Designing a nanobody against a viral helix-turn-helix protein

The target is a putative DNA-binding protein with a helix-turn-helix domain, from a viral metagenome.

Target sequence: MKVGRKIRSLRESAGIPVQQAAARSGISRQYWYMIEGDKRNPSIRTLDRMASALGLSVVDLIAEKVAR

Starting nanobody: QVQLQESGGGLVQAGGSLRLSCAASGSGFRVLYMGWYRQAPGKEREFVAGINNFGDTNYADSVKGRFTISRDNAKNTVYLQMNSLKPEDTAVYYCAVRVLRYGSGGSPSISLYKYWGQGTQVTVSS

Predicted starting complex, target first:
């Protein structure tokens, strides 16, 4: 499942810099960037940490994004 | 859907203070980010201050140290405390919110939206 673009869109819309998101999730900035670029397939546990770092749930990360 | 109600603008002398508020109401959404922008006559709208869901703030350099943004998550309300006001702060101030909207019943379908308030005039006399 490719979720990187969605994660980036949600993080940017929430006004959260990668450094803060990475720190809150306990993963490195480089690993966060790789996931956003779909260069790594994160585990469900990693997705859960990333969602929590954005104040969201895993469902929010995988849900279909509709245009605004 | 999402309604924004702004208040707190007005006329104030230089050195004075004003407090702006903006309340977001409605259902089926989660606020991701709240902020204030301003537009002076003949100028483009510019960012003033923003606050995310974790309470982290960001300010334009021109207002740092004088303006403070805060939010009340229970009321979905953002505030802008404006101190040491200068004539250069004269503008229409707009509340902006970025929201995540959900489909009926918490569906996996979501949408990202940005909403603007109607604006409130702030006038600082010298």
């Amino acid at each position: 499942m490719k979720v990187g673009r969605k994660i980036r869109s949600l993080r940017e819309s929430a006004g959260i810099p990668v450094q803060q998101a990475a720190a809150r999730s306990g993963i490195s900035r480089q690993y966060w960037y790789m996931i956003e670029g779909d260069k790594r397939n994160p585990s469900i546990r990693t997705l859960d940490r990333m969602a929590s770092a954005l104040g969201l749930s895993v469902v929010d990360l995988i849900a279909e994004k509709v245009a605004r | 859907q999402v309604q924004l109600q702004e208040s707190g603008g007005g006329l104030v002398q230089a050195g004075g203070s004003l407090r702006l508020s903006c309340a977001a109401s409605g259902s089926g959404f989660r606020v991701l980010y709240m902020g204030w922008y301003r537009q002076a006559p003949g100028k483009e709208r510019e960012f003033v201050a923003g606050i995310n869901n974790f309470g982290d703030t960001n300010y334009a350099d021109s207002v740092k140290g004088r303006f403070t943004i805060s939010r009340d998550n229970a009321k979905n309300t953002v505030y802008l405390q404006m101190n040491s006001l200068k004539p250069e702060d004269t503008a229409v101030y707009y509340c902006a919110v970025r929201v995540l909207r959900y489909g009926s019943g918490g569906s996996p379908s979501i949408s990202l939206y940005k909403y603007w308030g109607q604006g409130t005039q702030v006038t600082v006399s010298s």

The site spans the target's helix and loop at S9–I16, R24 on another helix, and the stretch from A53 to the C-terminal tail. Numbering is sequential along each chain, without antibody conventions. All structures and outcomes here are computed, not measured. Each step mutates the nanobody and is compared with the working design, the best so far.

Step 1. Y113 in CDR3 lies against target R68. True or false: Y113R is predicted to weaken binding.

Result: False; predicted binding tightens, and Y113R joins the working design. The arginine only grazes R68 and nanobody L112 leaves target L10, so the contacts do not explain the gain.

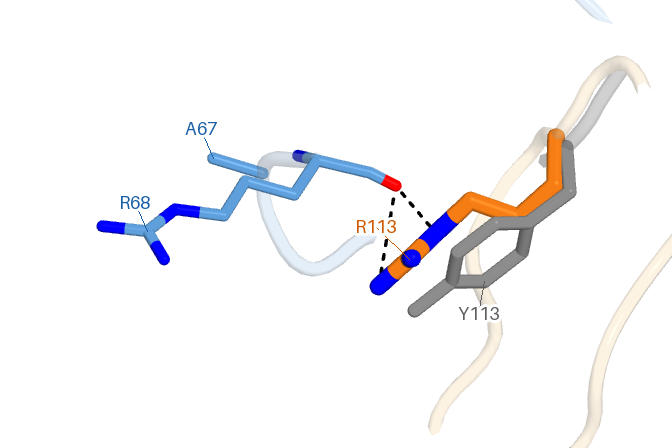
Y113R near target A67 and R68, with the old side chain gray, the new one orange and target residues blue. The close-ups each come from a single predicted structure, whose polar contacts are dashed; the text goes by what most predictions agree on, which may be fewer bonds.

Step 2. N53 in CDR2 has no steady contact, while I110 in CDR3 rests on target A63 and K65 and makes backbone hydrogen bonds with E64 and V66. Is N53L with I110N a predicted downgrade?

Result: Yes. L53 meets target L54, but N110 merely brushes K6, D60 and A63. Losing the backbone pairing may be the cost.

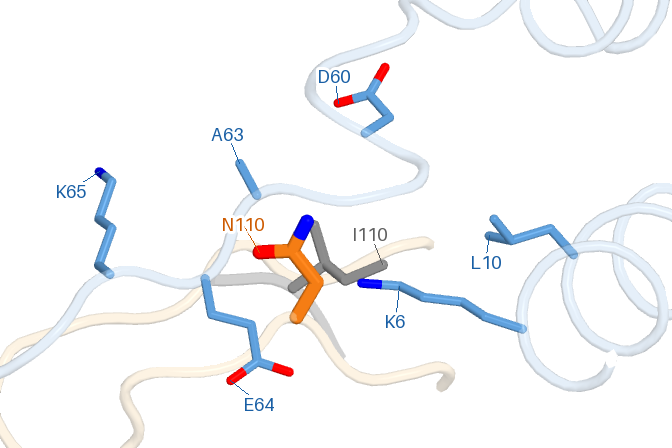
I110N among target K6, D60 and A63–K65.

Step 3. What happens to predicted binding with I110N alone, replacing that same tail-gripping isoleucine?

Result: It deteriorates. Although L112 regains target L10, the backbone bonds vanish again, suggesting that isoleucine helps hold the tail in this design.

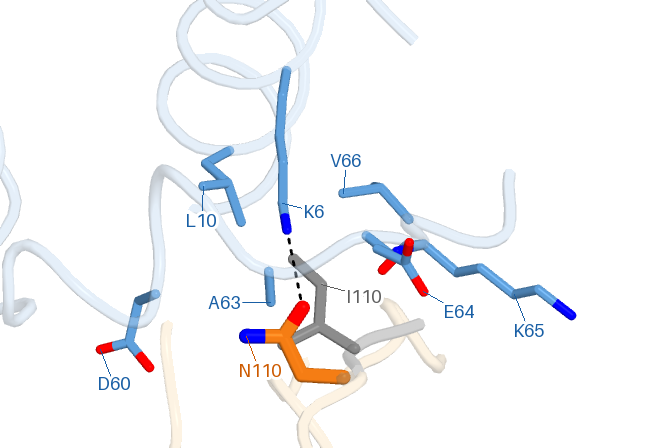
I110N beside target K6, D60 and A63–V66.

Step 4. In CDR1, R30 forms a salt bridge with target D60, bonds to the G55 backbone and touches L56. Y33 covers target A14 and G15. Do R30K and Y33V together favour or disfavour the modelled complex?

Result: They strongly disfavour it, leaving no reliable pose. Lysine offers fewer hydrogen bond donors and valine less surface; either could be responsible.

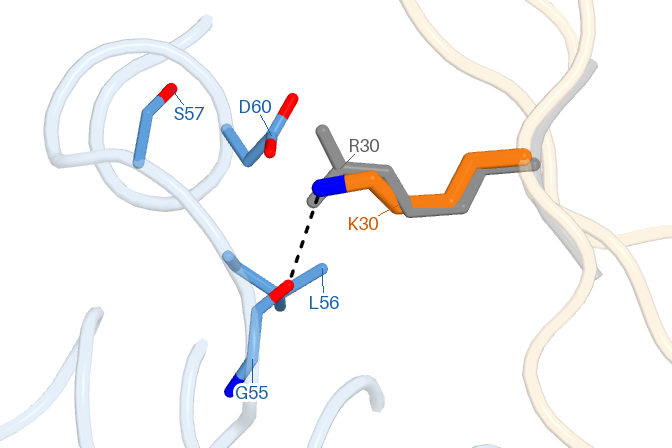
R30K near target G55, L56 and D60.

Step 5. G28 in CDR1 has no steady target contact. True or false: G28N should favour predicted binding.

Result: False; it disfavours it. N28 finds no partner either, and I110 loses its backbone bond to target E64. The loop may need glycine's flexibility, though the contacts cannot show this.

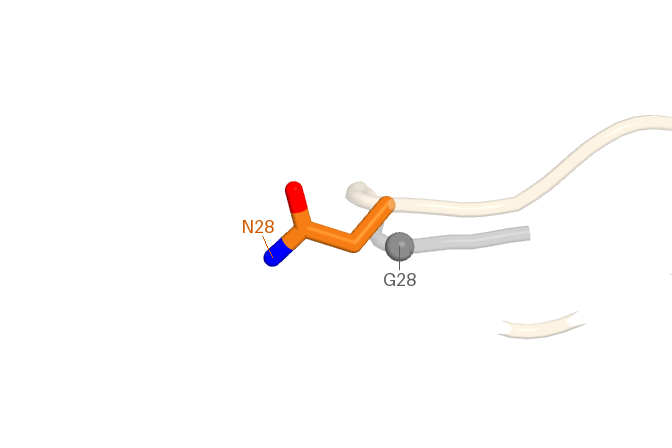
G28N, with no target residue close enough to draw.

Step 6. L32 in CDR1 sits against target S13 and A14. True or false: L32V binds less tightly in the prediction.

Result: True, by a large margin, and the pose becomes uncertain. The shorter valine probably cannot reach across this helix end.

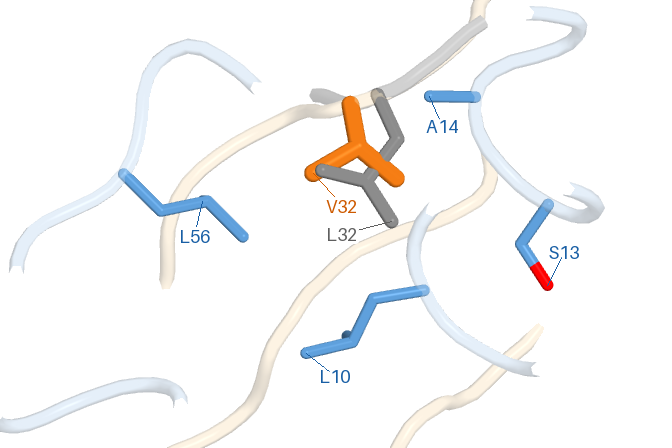
L32V beside target L10, S13, A14 and L56.

Step 7. Y33 covers target A14 and G15, F54 in CDR2 nestles among I16, R24, A53 and L54, and L112 in CDR3 touches S9 and S13. Is combining Y33R, F54M and L112Y a predicted downgrade?

Result: Yes, a large one, with no dependable pose. Three packing surfaces change at once, so blame cannot be assigned.

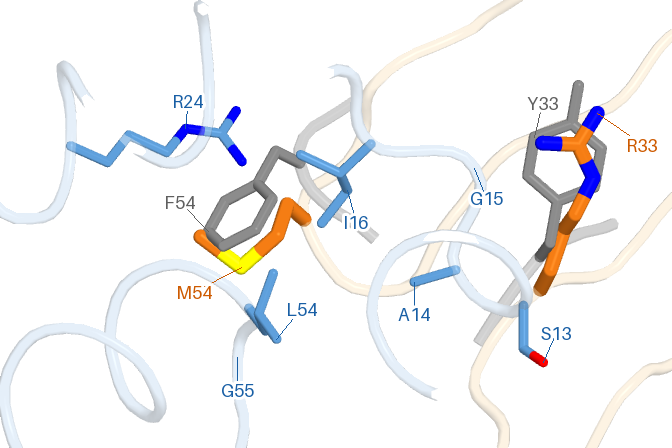
F54M and Y33R near target S13–I16, R24 and L54.

Step 8. What happens to predicted binding when F54D replaces the ring lying among target I16, R24, A53 and L54?

Result: It falls sharply, and no pose is trustworthy. Despite nearby R24, this largely nonpolar patch probably suits a small charged group poorly.

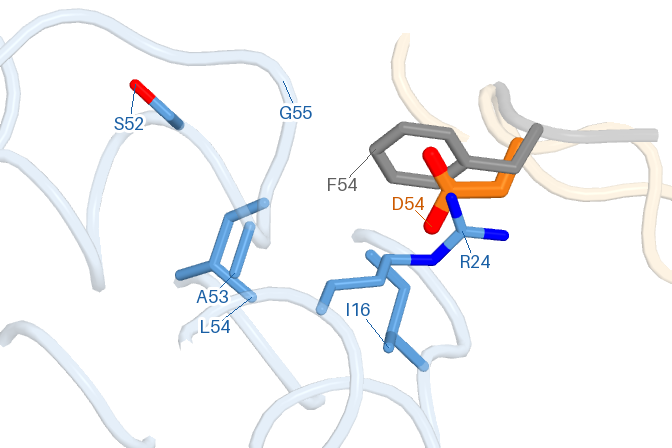
F54D laid onto the earlier pose, near target I16, R24, A53 and L54.

Step 9. Y33M and F54L replace the rings on target A14–G15 and the I16 patch. Is the modelled complex favoured or disfavoured?

Result: Disfavoured. M33 only skims S13–G15, and L54 keeps target R24 and L54 and adds G55 but loses I16 and A53. Nanobody N52 shifts its bond from G15 to A14, and L32 leaves S13. These nonaromatic replacements seem to seat the loops differently.

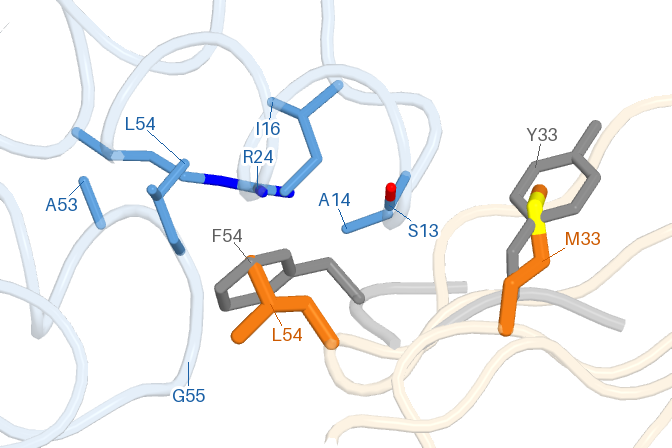
F54L and Y33M near target A14, I16, R24 and L54.

Step 10. True or false: F54L alone, in the patch around target I16, should favour predicted binding.

Result: False; it disfavours it. Leucine touches target I16, R24 and L54 but misses A53, and N52 loses its bond to G15. Unlike aspartate, it preserves a pose, so nonpolar character probably helps and a broad ring helps more.

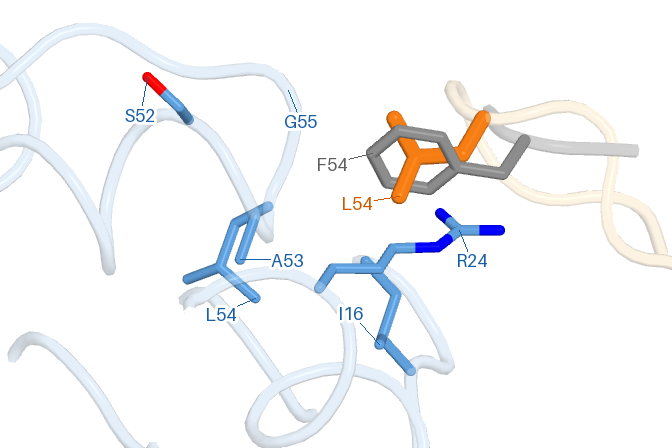
F54L among target I16, R24, A53 and L54.

Step 11. R30 and CDR3's Y102 both bond to target D60, while D56 in CDR2 forms a salt bridge with R24. True or false: R30Y, D56T and Y102F together weaken predicted binding.

Result: True, greatly, with no convincing pose. Removing two charges and a hydroxyl plausibly strips away polar anchors, though their individual shares are unknown.

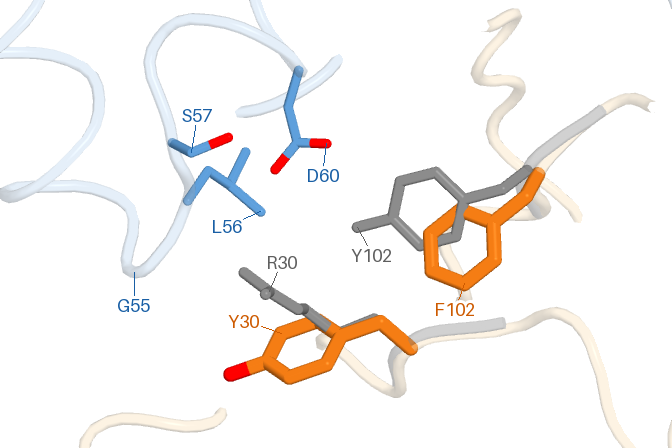
R30Y and Y102F laid onto the earlier pose, near target G55–S57 and D60.

Step 12. Y33 lies over target A14 and G15. Is Y33N a predicted downgrade?

Result: Yes, a severe one, and the pose is unresolved. A small polar amide probably cannot cover this turn as a flat ring does.

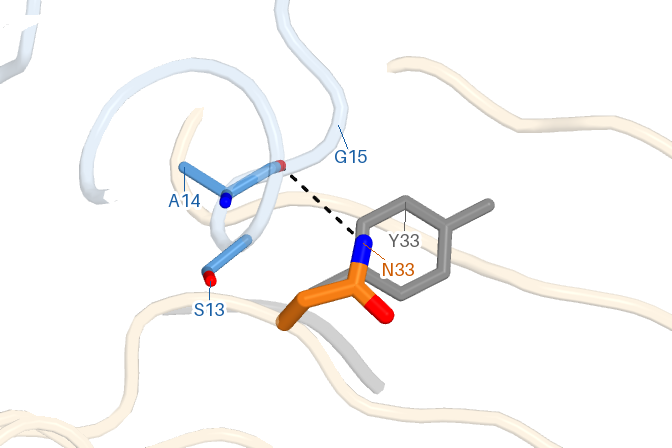
Y33N beside target S13, A14 and G15.

Step 13. L32 rests on target S13 and A14. What happens to predicted binding with L32I?

Result: It deteriorates. Isoleucine keeps both contacts, but Y102 no longer packs against target D60. Like valine, it branches next to the backbone, which may fit poorly here.

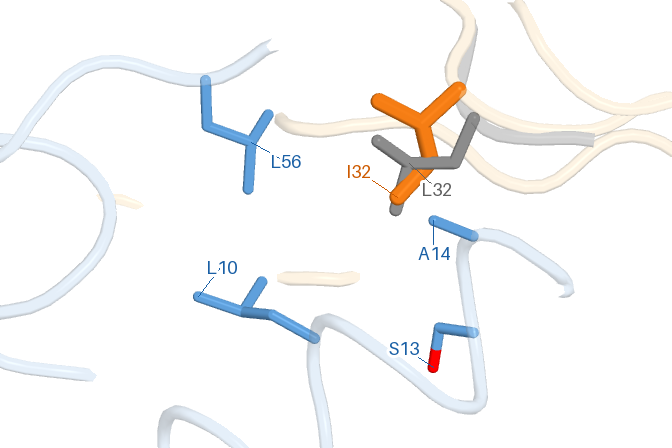
L32I beside target L10, S13, A14 and L56.

Step 14. In CDR3, R98 leans on target S13, and S109 grazes A63, E64 and V66. Do R98N and S109A favour or disfavour the modelled complex?

Result: They favour it, and both are carried forward. N98 still touches S13 and now hydrogen bonds to its backbone. A109 remains peripheral, and I110 loses its bond to E64. The short amide may suit the helix end, but neither mutation is tested alone.

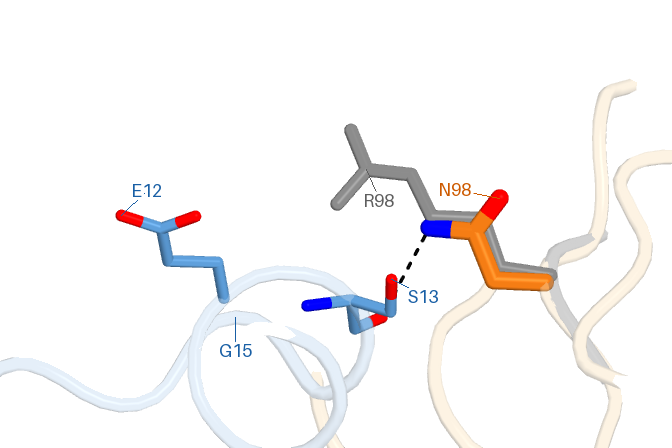
R98N near target E12, S13 and G15.

Step 15. True or false: Y33H, exchanging the ring over target A14 and G15, should favour predicted binding.

Result: False; it disfavours it. Histidine keeps A14 but loses G15, and N98 stops packing on S13. The smaller ring apparently covers too little.

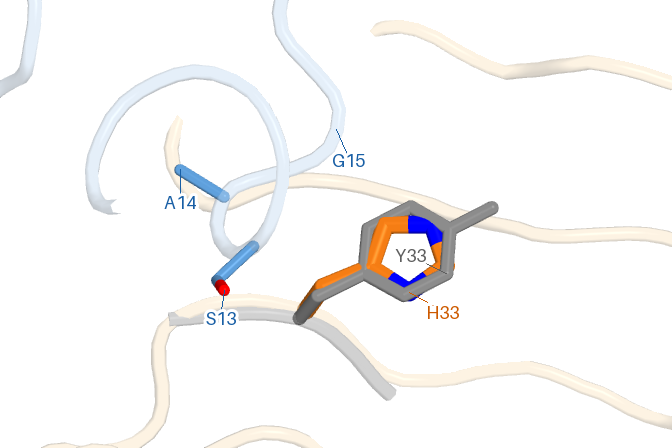
Y33H beside target S13, A14 and G15.

Step 16. R101 in CDR3 has no steady target contact. True or false: R101Y weakens predicted binding.

Result: True. Y101 also finds no partner, while I110 and L112 gain packing on target A63 and L10. The contacts leave this loss unexplained.

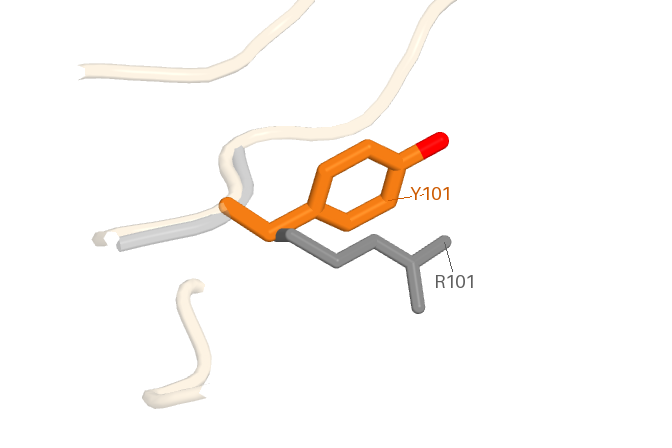
R101Y, with no target residue close enough to draw.

Step 17. N53 has no steady contact, A109 grazes target D60, A63, E64 and V66, and I110 now only brushes K65–A67. Is combining N53L, A109S and I110N a predicted downgrade?

Result: No, an upgrade, and all three are kept. N110 hydrogen bonds to target K6 and the D60 backbone, and pairs its own backbone with E64 and V66. S109 and S111 rest on V66, R113 bonds to the R68 backbone, and L53 skims target L54 and G55. This variant differs from that of step 2 only by R98N, which suggests that position 98 influences how CDR3 meets the tail.

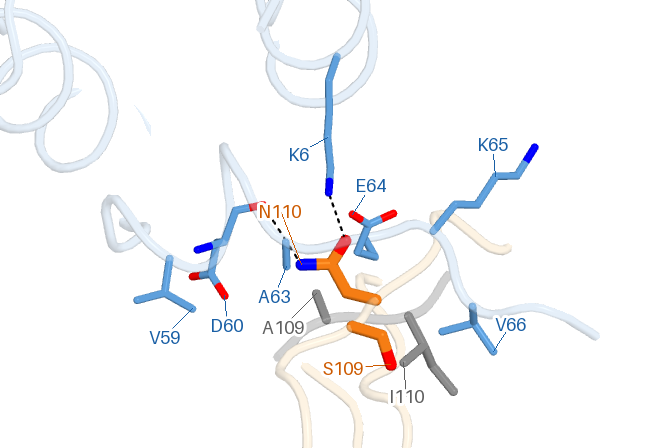
I110N and A109S near target K6, D60 and A63–V66.

Step 18. P108 in CDR3 rests on target V59. What happens to predicted binding with P108S?

Result: It deteriorates greatly. Serine bonds to the K65 backbone and touches A67, but N110 loses its bonds to K6 and D60, and Y102 its packing on D60. Proline's rigidity probably keeps the loop aligned.

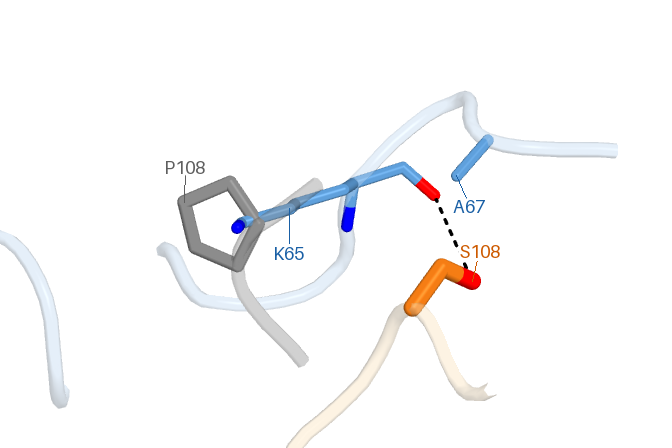
P108S near target K65 and A67, with the old binder laid onto the new pose.

The best design comes from step 17 and carries N53L, R98N, I110N and Y113R. Its modelled interface is confident, and it is predicted to bind far better than the start.

Final sequence: QVQLQESGGGLVQAGGSLRLSCAASGSGFRVLYMGWYRQAPGKEREFVAGINLFGDTNYADSVKGRFTISRDNAKNTVYLQMNSLKPEDTAVYYCAVNVLRYGSGGSPSNSLRKYWGQGTQVTVSS

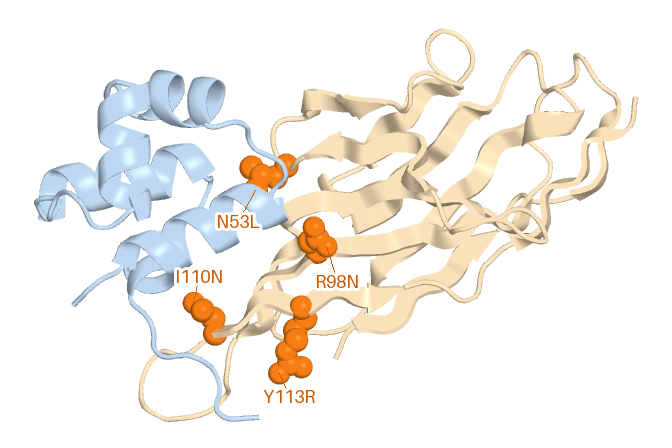
The final complex, with the target pale blue, the nanobody pale orange and changed side chains as orange spheres.

For this target, the predictions favour shape-matched packing: leucine at nanobody position 32 against target S13 and A14, tyrosine at 33 over A14 and G15, and phenylalanine at 54 among I16, R24, A53 and L54. Polar anchors accompany them, with R30 and Y102 on target D60 and D56 on R24, although these were changed only in combinations. In CDR3, the predictions favour proline at 108, arginine at 113 and backbone pairing with the target's tail, with asparagine at 110 appearing useful only alongside N98 and L53. They argue against smaller side chains at 33 and 54, branching next to the backbone at 32, and assuming that noncontacting positions such as G28 and R101 are free to change.